Engineer: This site on a bacterial toxin mixes hydrophobic side chains with acidic ones and exposed strand backbone. How does a nanobody cover the greasy parts while giving the polar groups partners?

The target sequence is MKDIRWNTEKNQKLIDERGISFENIVDYLERGEILEVFDHPNQDKYKAQKVFSIQITDYVYLVPFVETESEIFLKTIIPSRQATKKHRGGK

The starting nanobody is DVQLVESGGGLVQPGGSLRLSCAASESIAGISLMAWYRQGPGEQRELVAVIFKSGLIFYADSVKGRFTISRDNAKNMVYLLMSNLRPEDTAVYYCNRSANAPWGQGTQVTVSS

Here is the predicted structure of the unmutated complex.
Amino acid sequence: MKDIRWNTEKNQKLIDERGISFENIVDYLERGEILEVFDHPNQDKYKAQKVFSIQITDYVYLVPFVETESEIFLKTIIPSRQATKKHRGGK
Amino acid sequence: DVQLVESGGGLVQPGGSLRLSCAASESIAGISLMAWYRQGPGEQRELVAVIFKSGLIFYADSVKGRFTISRDNAKNMVYLLMSNLRPEDTAVYYCNRSANAPWGQGTQVTVSS
Repeated sequence: MKDIRWNTEKNQKLIDERGISFENIVDYLERGEILEVFDHPNQDKYKAQKVFSIQITDYVYLVPFVETESEIFLKTIIPSRQATKKHRGGK
Repeated sequence: DVQLVESGGGLVQPGGSLRLSCAASESIAGISLMAWYRQGPGEQRELVAVIFKSGLIFYADSVKGRFTISRDNAKNMVYLLMSNLRPEDTAVYYCNRSANAPWGQGTQVTVSS
């Protein structure tokens, strides 16, 4: 895997508050657990951002990111009930 | 507004190979990522492979080691080379730059068992 990067302080907050890290995300990306990739719905506020939709066990996480010339930069990790229900067929 | 046309599908025996092509109506050199998805009968569309402008690539685990995605920015083409095809690879294959962008008609791949 080429360069995937993130903000170290944000990563620590995610670990402390949600028990999940960008290293976990990279592990799941490398396993091909990507459900889809889409443009961030609010392009006015989040220009050029895209979102990985990633299944981790029975739950779906949204991972906003941007691409630079040689790498991708992960912004945050968001658990999503709506995306989880959509993946499970709308429950 | 980039138009994408998928081609290269067909009927193939298990263990066979196909190369899918995605022809873009405009330059893809500036497009961050291109992806292949597939949708089997009665199933939800699923991601197969993603290729970034930087050359970073991800594959779904079910196709890793058998499928190869590539992009040729000079020709405005994205390819999916599929090897060792299995009946479960039977689907309509779509290329797209974003899952919330308009989808093309796709190209049918049928692997007879």

Analyst: That depends on which side chain meets which patch. Every structure here is computed, as is every gain or loss in binding, and none is measured. Numbering runs sequentially along each chain, without an antibody scheme. Each trial is compared with the best design so far, the parent sequence.

Engineer: How does the binder's recognition of the target respond to Ser32Tyr together with Phe52Arg?

Analyst: Predicted recognition suffers badly. In the parent, Ser32 in CDR1 hydrogen-bonds to the target's Glu67, while Phe52 in CDR2 rests against the target's Phe52, Phe65, Glu67 and Ile72. The variant has no reliable bound position. Extra bulk at 32 or charge in a largely hydrophobic patch could be responsible.

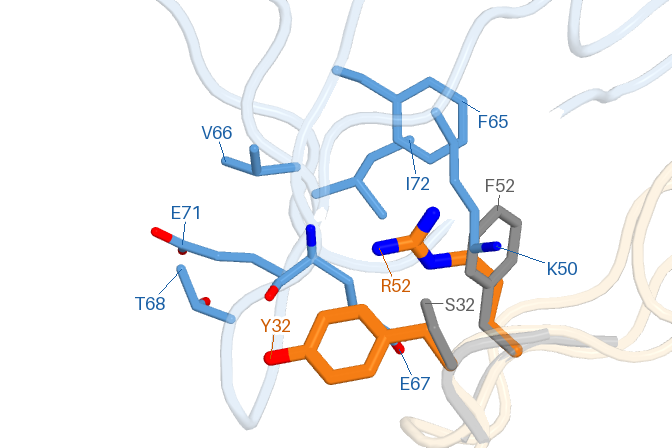
Phe52Arg and Ser32Tyr are overlaid on the parent's pose near target Lys50, Phe65, Glu67 and Ile72, with old side chains gray, new ones orange and target residues blue. Throughout, dashed lines are the polar contacts of just the one model drawn; the discussion ignores those that don't recur across predictions.

Engineer: Imagine a binder that differs only by Tyr59Leu. How does its affinity compare?

Analyst: Its computed affinity is far lower. Tyr59, in CDR2, only grazes the target's Arg31 and Gly32, yet with leucine the complex cannot be placed with confidence. Such marginal contacts don't explain the drop.

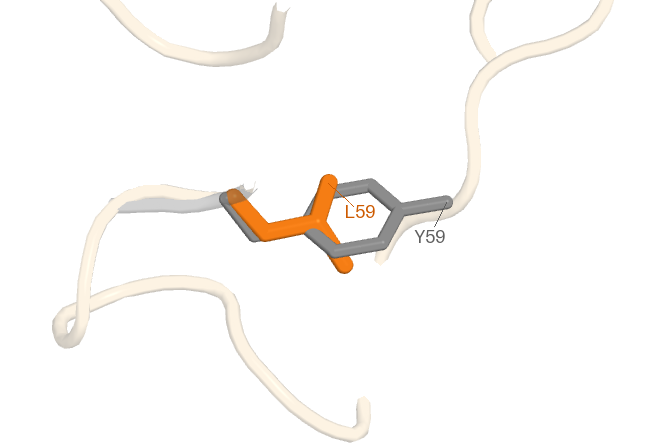
Tyr59Leu is overlaid on the parent's pose, with no target residue near enough to draw.

Engineer: Does the Ala99Trp variant bind more tightly or more loosely?

Analyst: Much more loosely, by prediction. Ala99 in CDR3 lies against the target's Glu36 and pairs backbone to backbone with its Val37. No dependable pose emerges with tryptophan. Backbone pairing holds the chains close, so there may be no room for its rings.

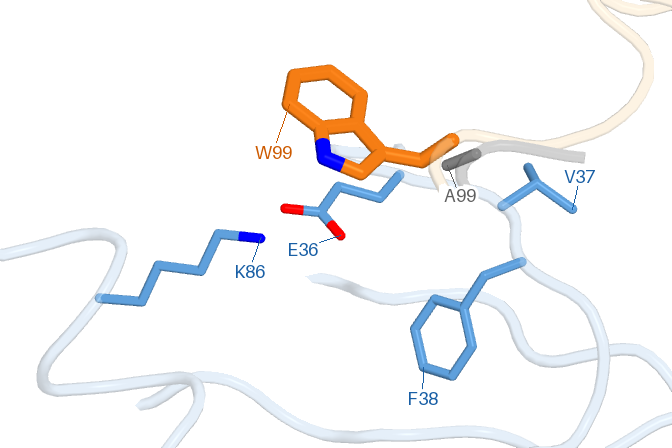
Ala99Trp is shown with target Glu36, Val37, Phe38 and Lys86.

Engineer: Is Ala99Gly tolerated?

Analyst: No, much of the predicted affinity is lost, and the binding arrangement becomes uncertain. Glycine removes the methyl group beside the target's Glu36 and makes the backbone more flexible, which may weaken the pairing with its Val37. Being small is evidently not enough here.

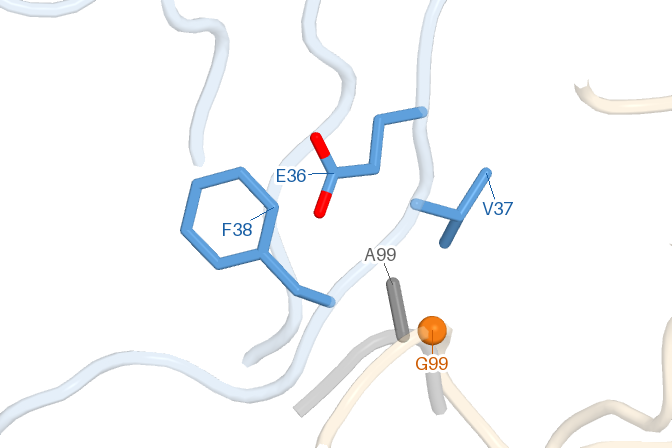
Ala99Gly is shown with target Glu36, Val37 and Phe38.

Engineer: Any binding benefit from Asn100Thr?

Analyst: None, it's a predicted liability. Asn100 in CDR3 leans on the target's Phe38 and hydrogen-bonds to the backbone of its Asp39. Threonine keeps that bond and adds another to Asp39, but gives up Phe38. The binder's Arg97 also loses its salt bridge to Asp39, and Ala99 its packing on the target's Glu36. One added bond apparently doesn't repay those losses.

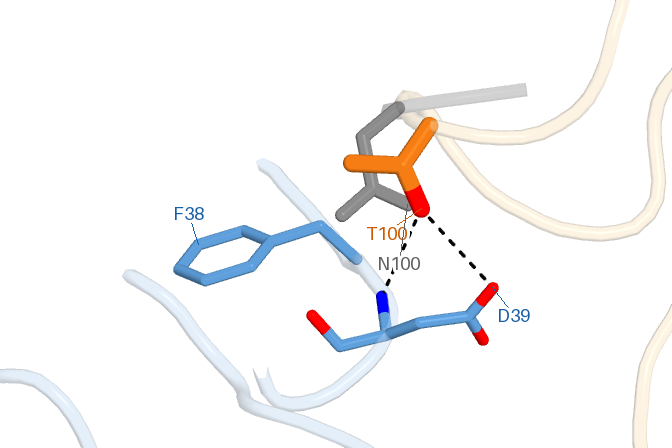
Asn100Thr is shown with target Phe38 and Asp39.

Engineer: What does Ser32Lys do to recognition?

Analyst: Modelled recognition falls sharply. The binder's Ser32 bonds to the target's Glu67, so a positive charge might seem suitable, but lysine yields no trustworthy pose. It may be too long for a hydroxyl's place, and the target's Lys50 nearby could repel it.

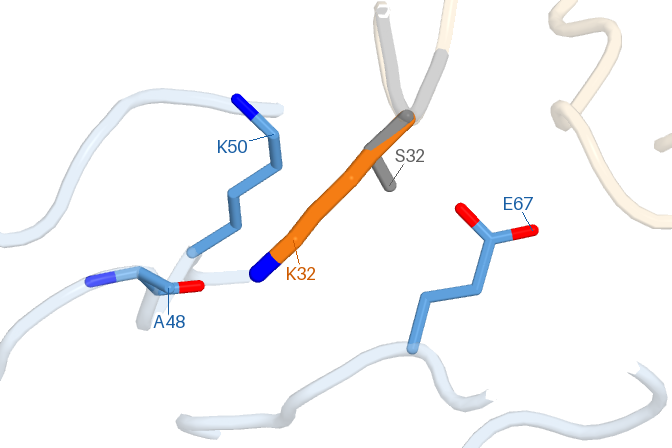
Ser32Lys is overlaid on the parent's pose near target Ala48, Lys50 and Glu67.

Engineer: Suppose the binder carries both Phe52Met and Ala99Trp. Where does its affinity stand?

Analyst: Far below the parent's, as computed, with no settled pose. Methionine replaces the flat ring against the target's Phe52 and Phe65 with a flexible chain. But Ala99Trp, beside the target's Val37, causes a large drop alone, so this says little about methionine.

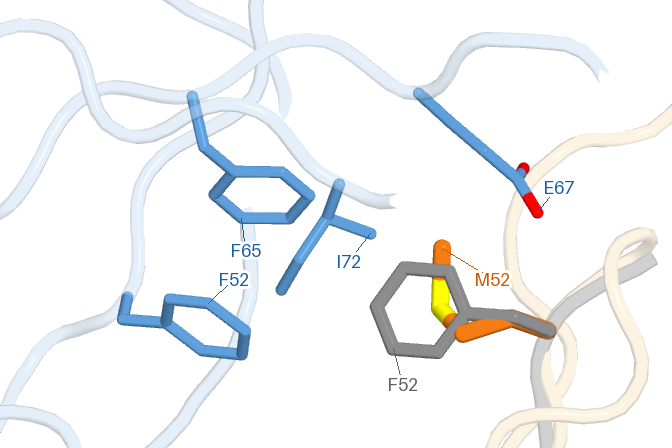
Phe52Met is overlaid on the parent's pose near target Phe52, Phe65, Glu67 and Ile72.

Engineer: Is binding tighter or looser with Ser32Tyr alone?

Analyst: Far looser in the prediction, which finds no convincing complex. Tyrosine has a hydroxyl, but probably holds it too far out to reproduce serine's bond to the target's Glu67. This swap suffices for a loss like that in the first trial, leaving the effect of Phe52Arg unknown.

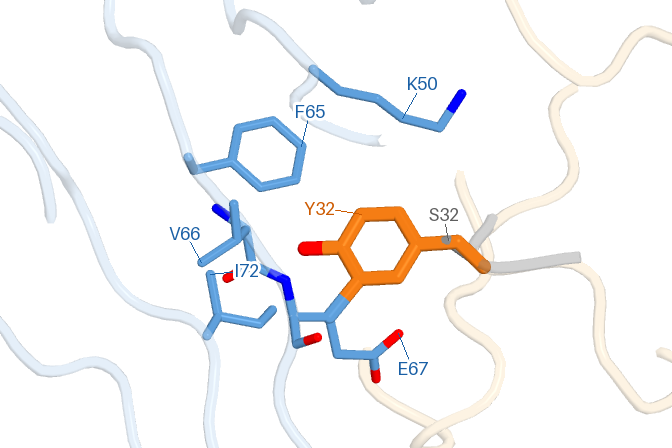
Ser32Tyr is shown with target Lys50, Phe65, Val66, Glu67 and Ile72.

Engineer: Does the binder tolerate Phe52Trp with Ser54Ala?

Analyst: No, expected affinity drops steeply. In the parent, Ser54 in CDR2 bonds to the target's Glu67 through both side chain and backbone, and touches its Ser70. Alanine lacks the hydroxyl, while tryptophan may crowd the patch around the target's Phe65. The pose is unresolved, and either swap could be the cause.

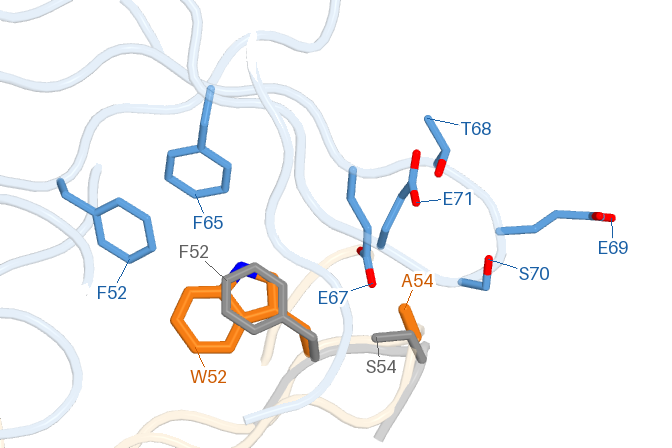
Phe52Trp and Ser54Ala are overlaid on the parent's pose near target Phe52, Phe65, Glu67 and Ser70.

Engineer: Anything to gain from Ser32Asn?

Analyst: Nothing, it carries a heavy predicted cost. Asparagine could in principle donate a hydrogen bond to the target's Glu67, yet it gives no credible pose. All three replacements for the binder's Ser32 are larger than serine, which suggests that fit matters as well as polarity.

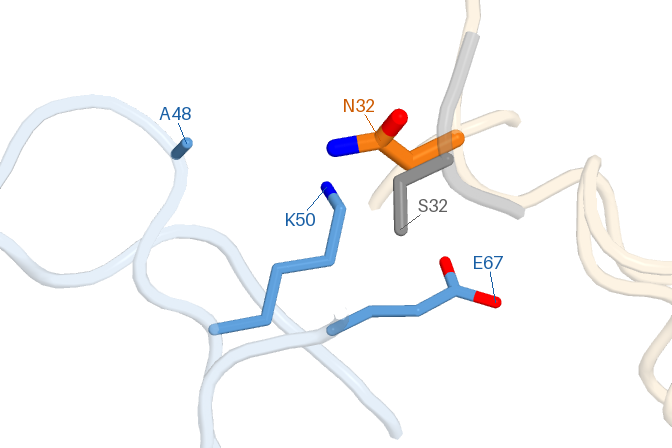
Ser32Asn is shown with target Ala48, Lys50 and Glu67.

Engineer: How does recognition change with Tyr59Leu plus Ala99Ser?

Analyst: Predicted recognition improves, and this becomes the parent sequence. Leu59, like tyrosine, only brushes the target's Arg31 and Gly32. Ser99 keeps alanine's packing and backbone pairing, and adds hydrogen bonds to the target's Glu36 and the backbone of its Val37. The binder's framework Leu47 gains contact with Glu36, while Ser54 loses its backbone bond to the target's Glu67.

Since Tyr59Leu alone does poorly, serine makes the difference in that background, plausibly by adding a donor with little bulk. Whether leucine helps alongside it is unknown.

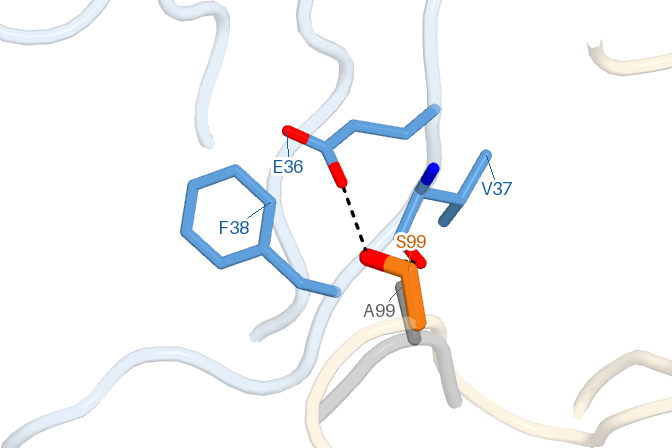
Ala99Ser is shown with target Glu36, Val37 and Phe38.

Engineer: Take that parent and add Arg97Tyr and Asn100Tyr. How does affinity compare?

Analyst: Computed affinity is lower. In CDR3, Arg97 has a salt bridge to the target's Asp39 but sits near its like-charged Lys50. Tyr97 has neither, and makes a backbone bond to Lys50. Tyr100 leaves the target's Phe38 to pack on Asp39 and Gln43 and bond to the backbone of His40 and Pro41.

Despite some new contacts elsewhere, the binder's Ser99 loses its hold on the target's Glu36, and Ser98 its bond to the backbone of Asp39. That rearrangement may outweigh the gains, though neither swap can be singled out.

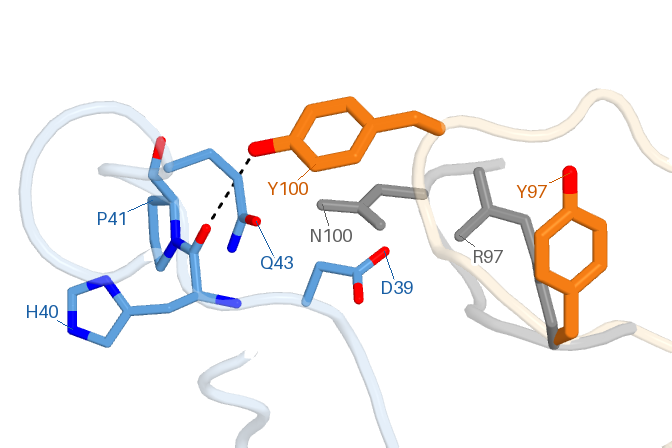
Asn100Tyr and Arg97Tyr are shown with the parent overlaid on the new pose, near target Asp39, His40, Pro41 and Gln43.

Engineer: Does Phe52Asn tighten or loosen binding?

Analyst: It loosens predicted binding greatly, leaving no reliable pose. Here the binder's Phe52 changes by itself. A small polar amide probably cannot replace the ring's cover over the target's Phe52, Phe65 and Ile72.

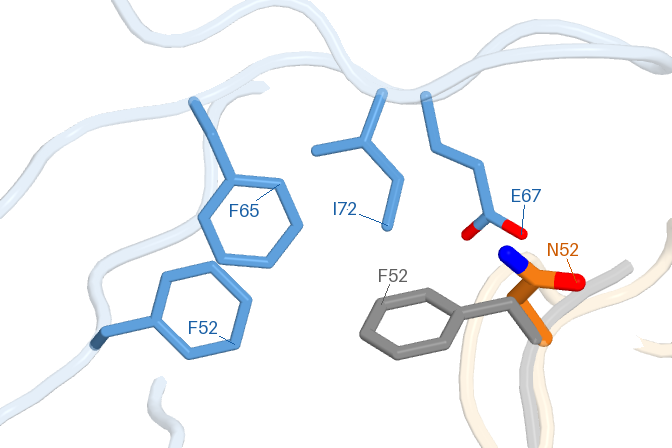
Phe52Asn is overlaid on the parent's pose near target Phe52, Phe65, Glu67 and Ile72.

Engineer: Can the binder take Phe58Lys without losing affinity?

Analyst: No, the modelled loss is large and the pose becomes doubtful. Phe58 in CDR2 nestles against the target's Ile4, Leu29, Glu30 and Ile34. Lysine might reach the glutamate, but placing its charge among the hydrophobic side chains is likely to be costly.

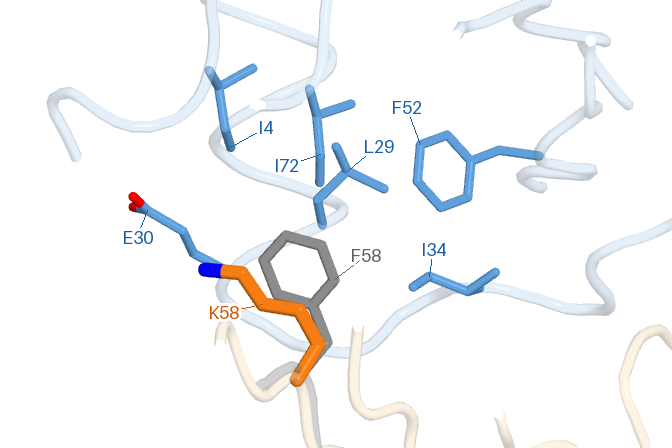
Phe58Lys is overlaid on the parent's pose near target Ile4, Leu29, Glu30 and Ile34.

Engineer: Any benefit from Ile57Lys?

Analyst: Yes, a predicted benefit, and the swap joins the parent sequence. Neither side chain at this CDR2 position keeps steady contact with the target, though the binder's Asn100 gains packing on the target's Asp39. Lysine may suit solvent exposure or the acidic target better, but the contacts give no direct explanation.

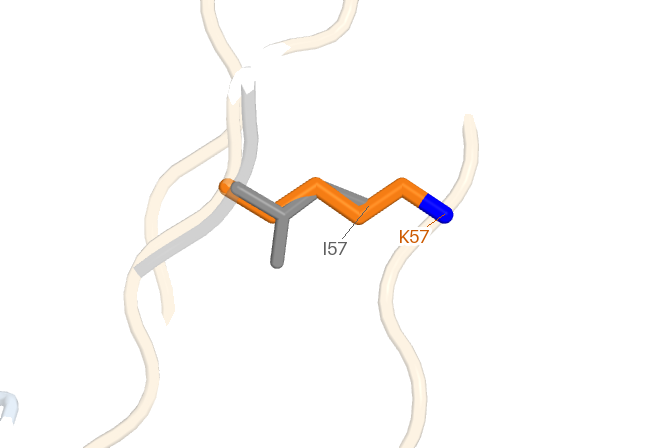
Ile57Lys is shown with no target residue near enough to draw.

Engineer: What is the effect of the binder's Met34Ile on recognition?

Analyst: Computed recognition improves, so this swap is kept too. Neither residue at this CDR1 position steadily touches the target. The binder's Phe58 picks up packing on the target's Ile4, a contact that comes and goes, while Asn100 loses its packing on the target's Asp39. Isoleucine might firm up the nanobody's core, but that is conjecture.

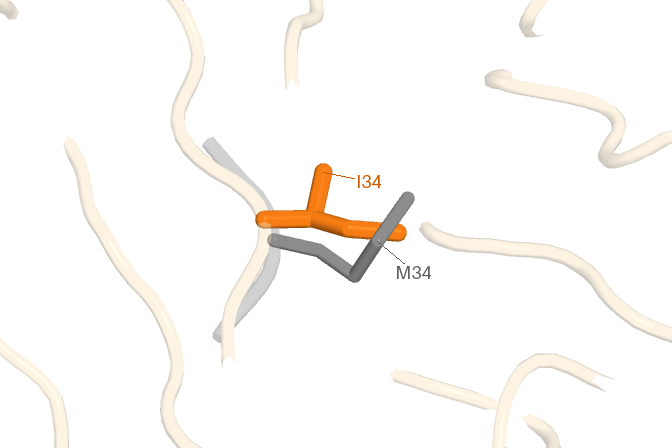
Met34Ile is shown with no target residue near enough to draw.

Engineer: Which design comes out best overall?

Analyst: The one carrying Met34Ile, Ile57Lys, Tyr59Leu and Ala99Ser. It is predicted to bind far better than the start, with moderate confidence in the interface.

Its sequence is DVQLVESGGGLVQPGGSLRLSCAASESIAGISLIAWYRQGPGEQRELVAVIFKSGLKFLADSVKGRFTISRDNAKNMVYLLMSNLRPEDTAVYYCNRSSNAPWGQGTQVTVSS

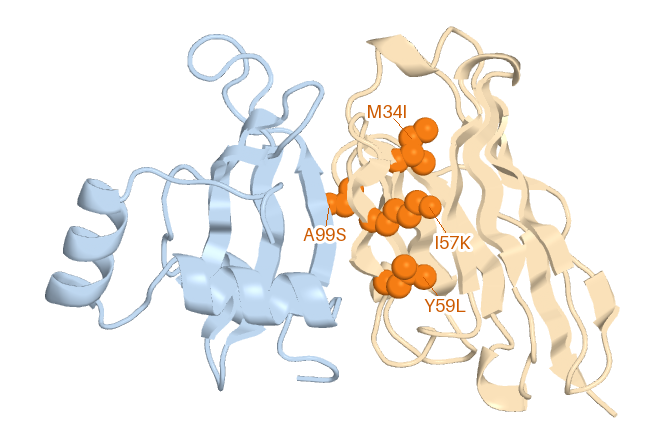
The final complex has the target in pale blue and the binder in pale orange, with side chains that differ from the start as orange spheres.

Engineer: So what does this target want from a binder?

Analyst: The predictions favor phenylalanine at binder positions 52 and 58, covering the target's patches around Phe65 and Ile72 and around Leu29 and Ile34. They favor small hydroxyl side chains beside its acids: Ser32 for Glu67, and Ser99 for Glu36, with backbone pairing to Val37. Binder Asn100 is preferred over threonine against the target's Phe38 and Asp39. In the final model, binder Lys53 also forms a salt bridge to the target's Glu69, though no trial tests it. Away from direct contact, Ile34 and Lys57 suit the binder.

They argue against larger residues at binder position 32, tryptophan or glycine at 99, and trading either phenylalanine for a polar or charged side chain. They also disfavor CDR3 swaps that win new contacts while losing the grip on the target's strand from Glu36 to Asp39.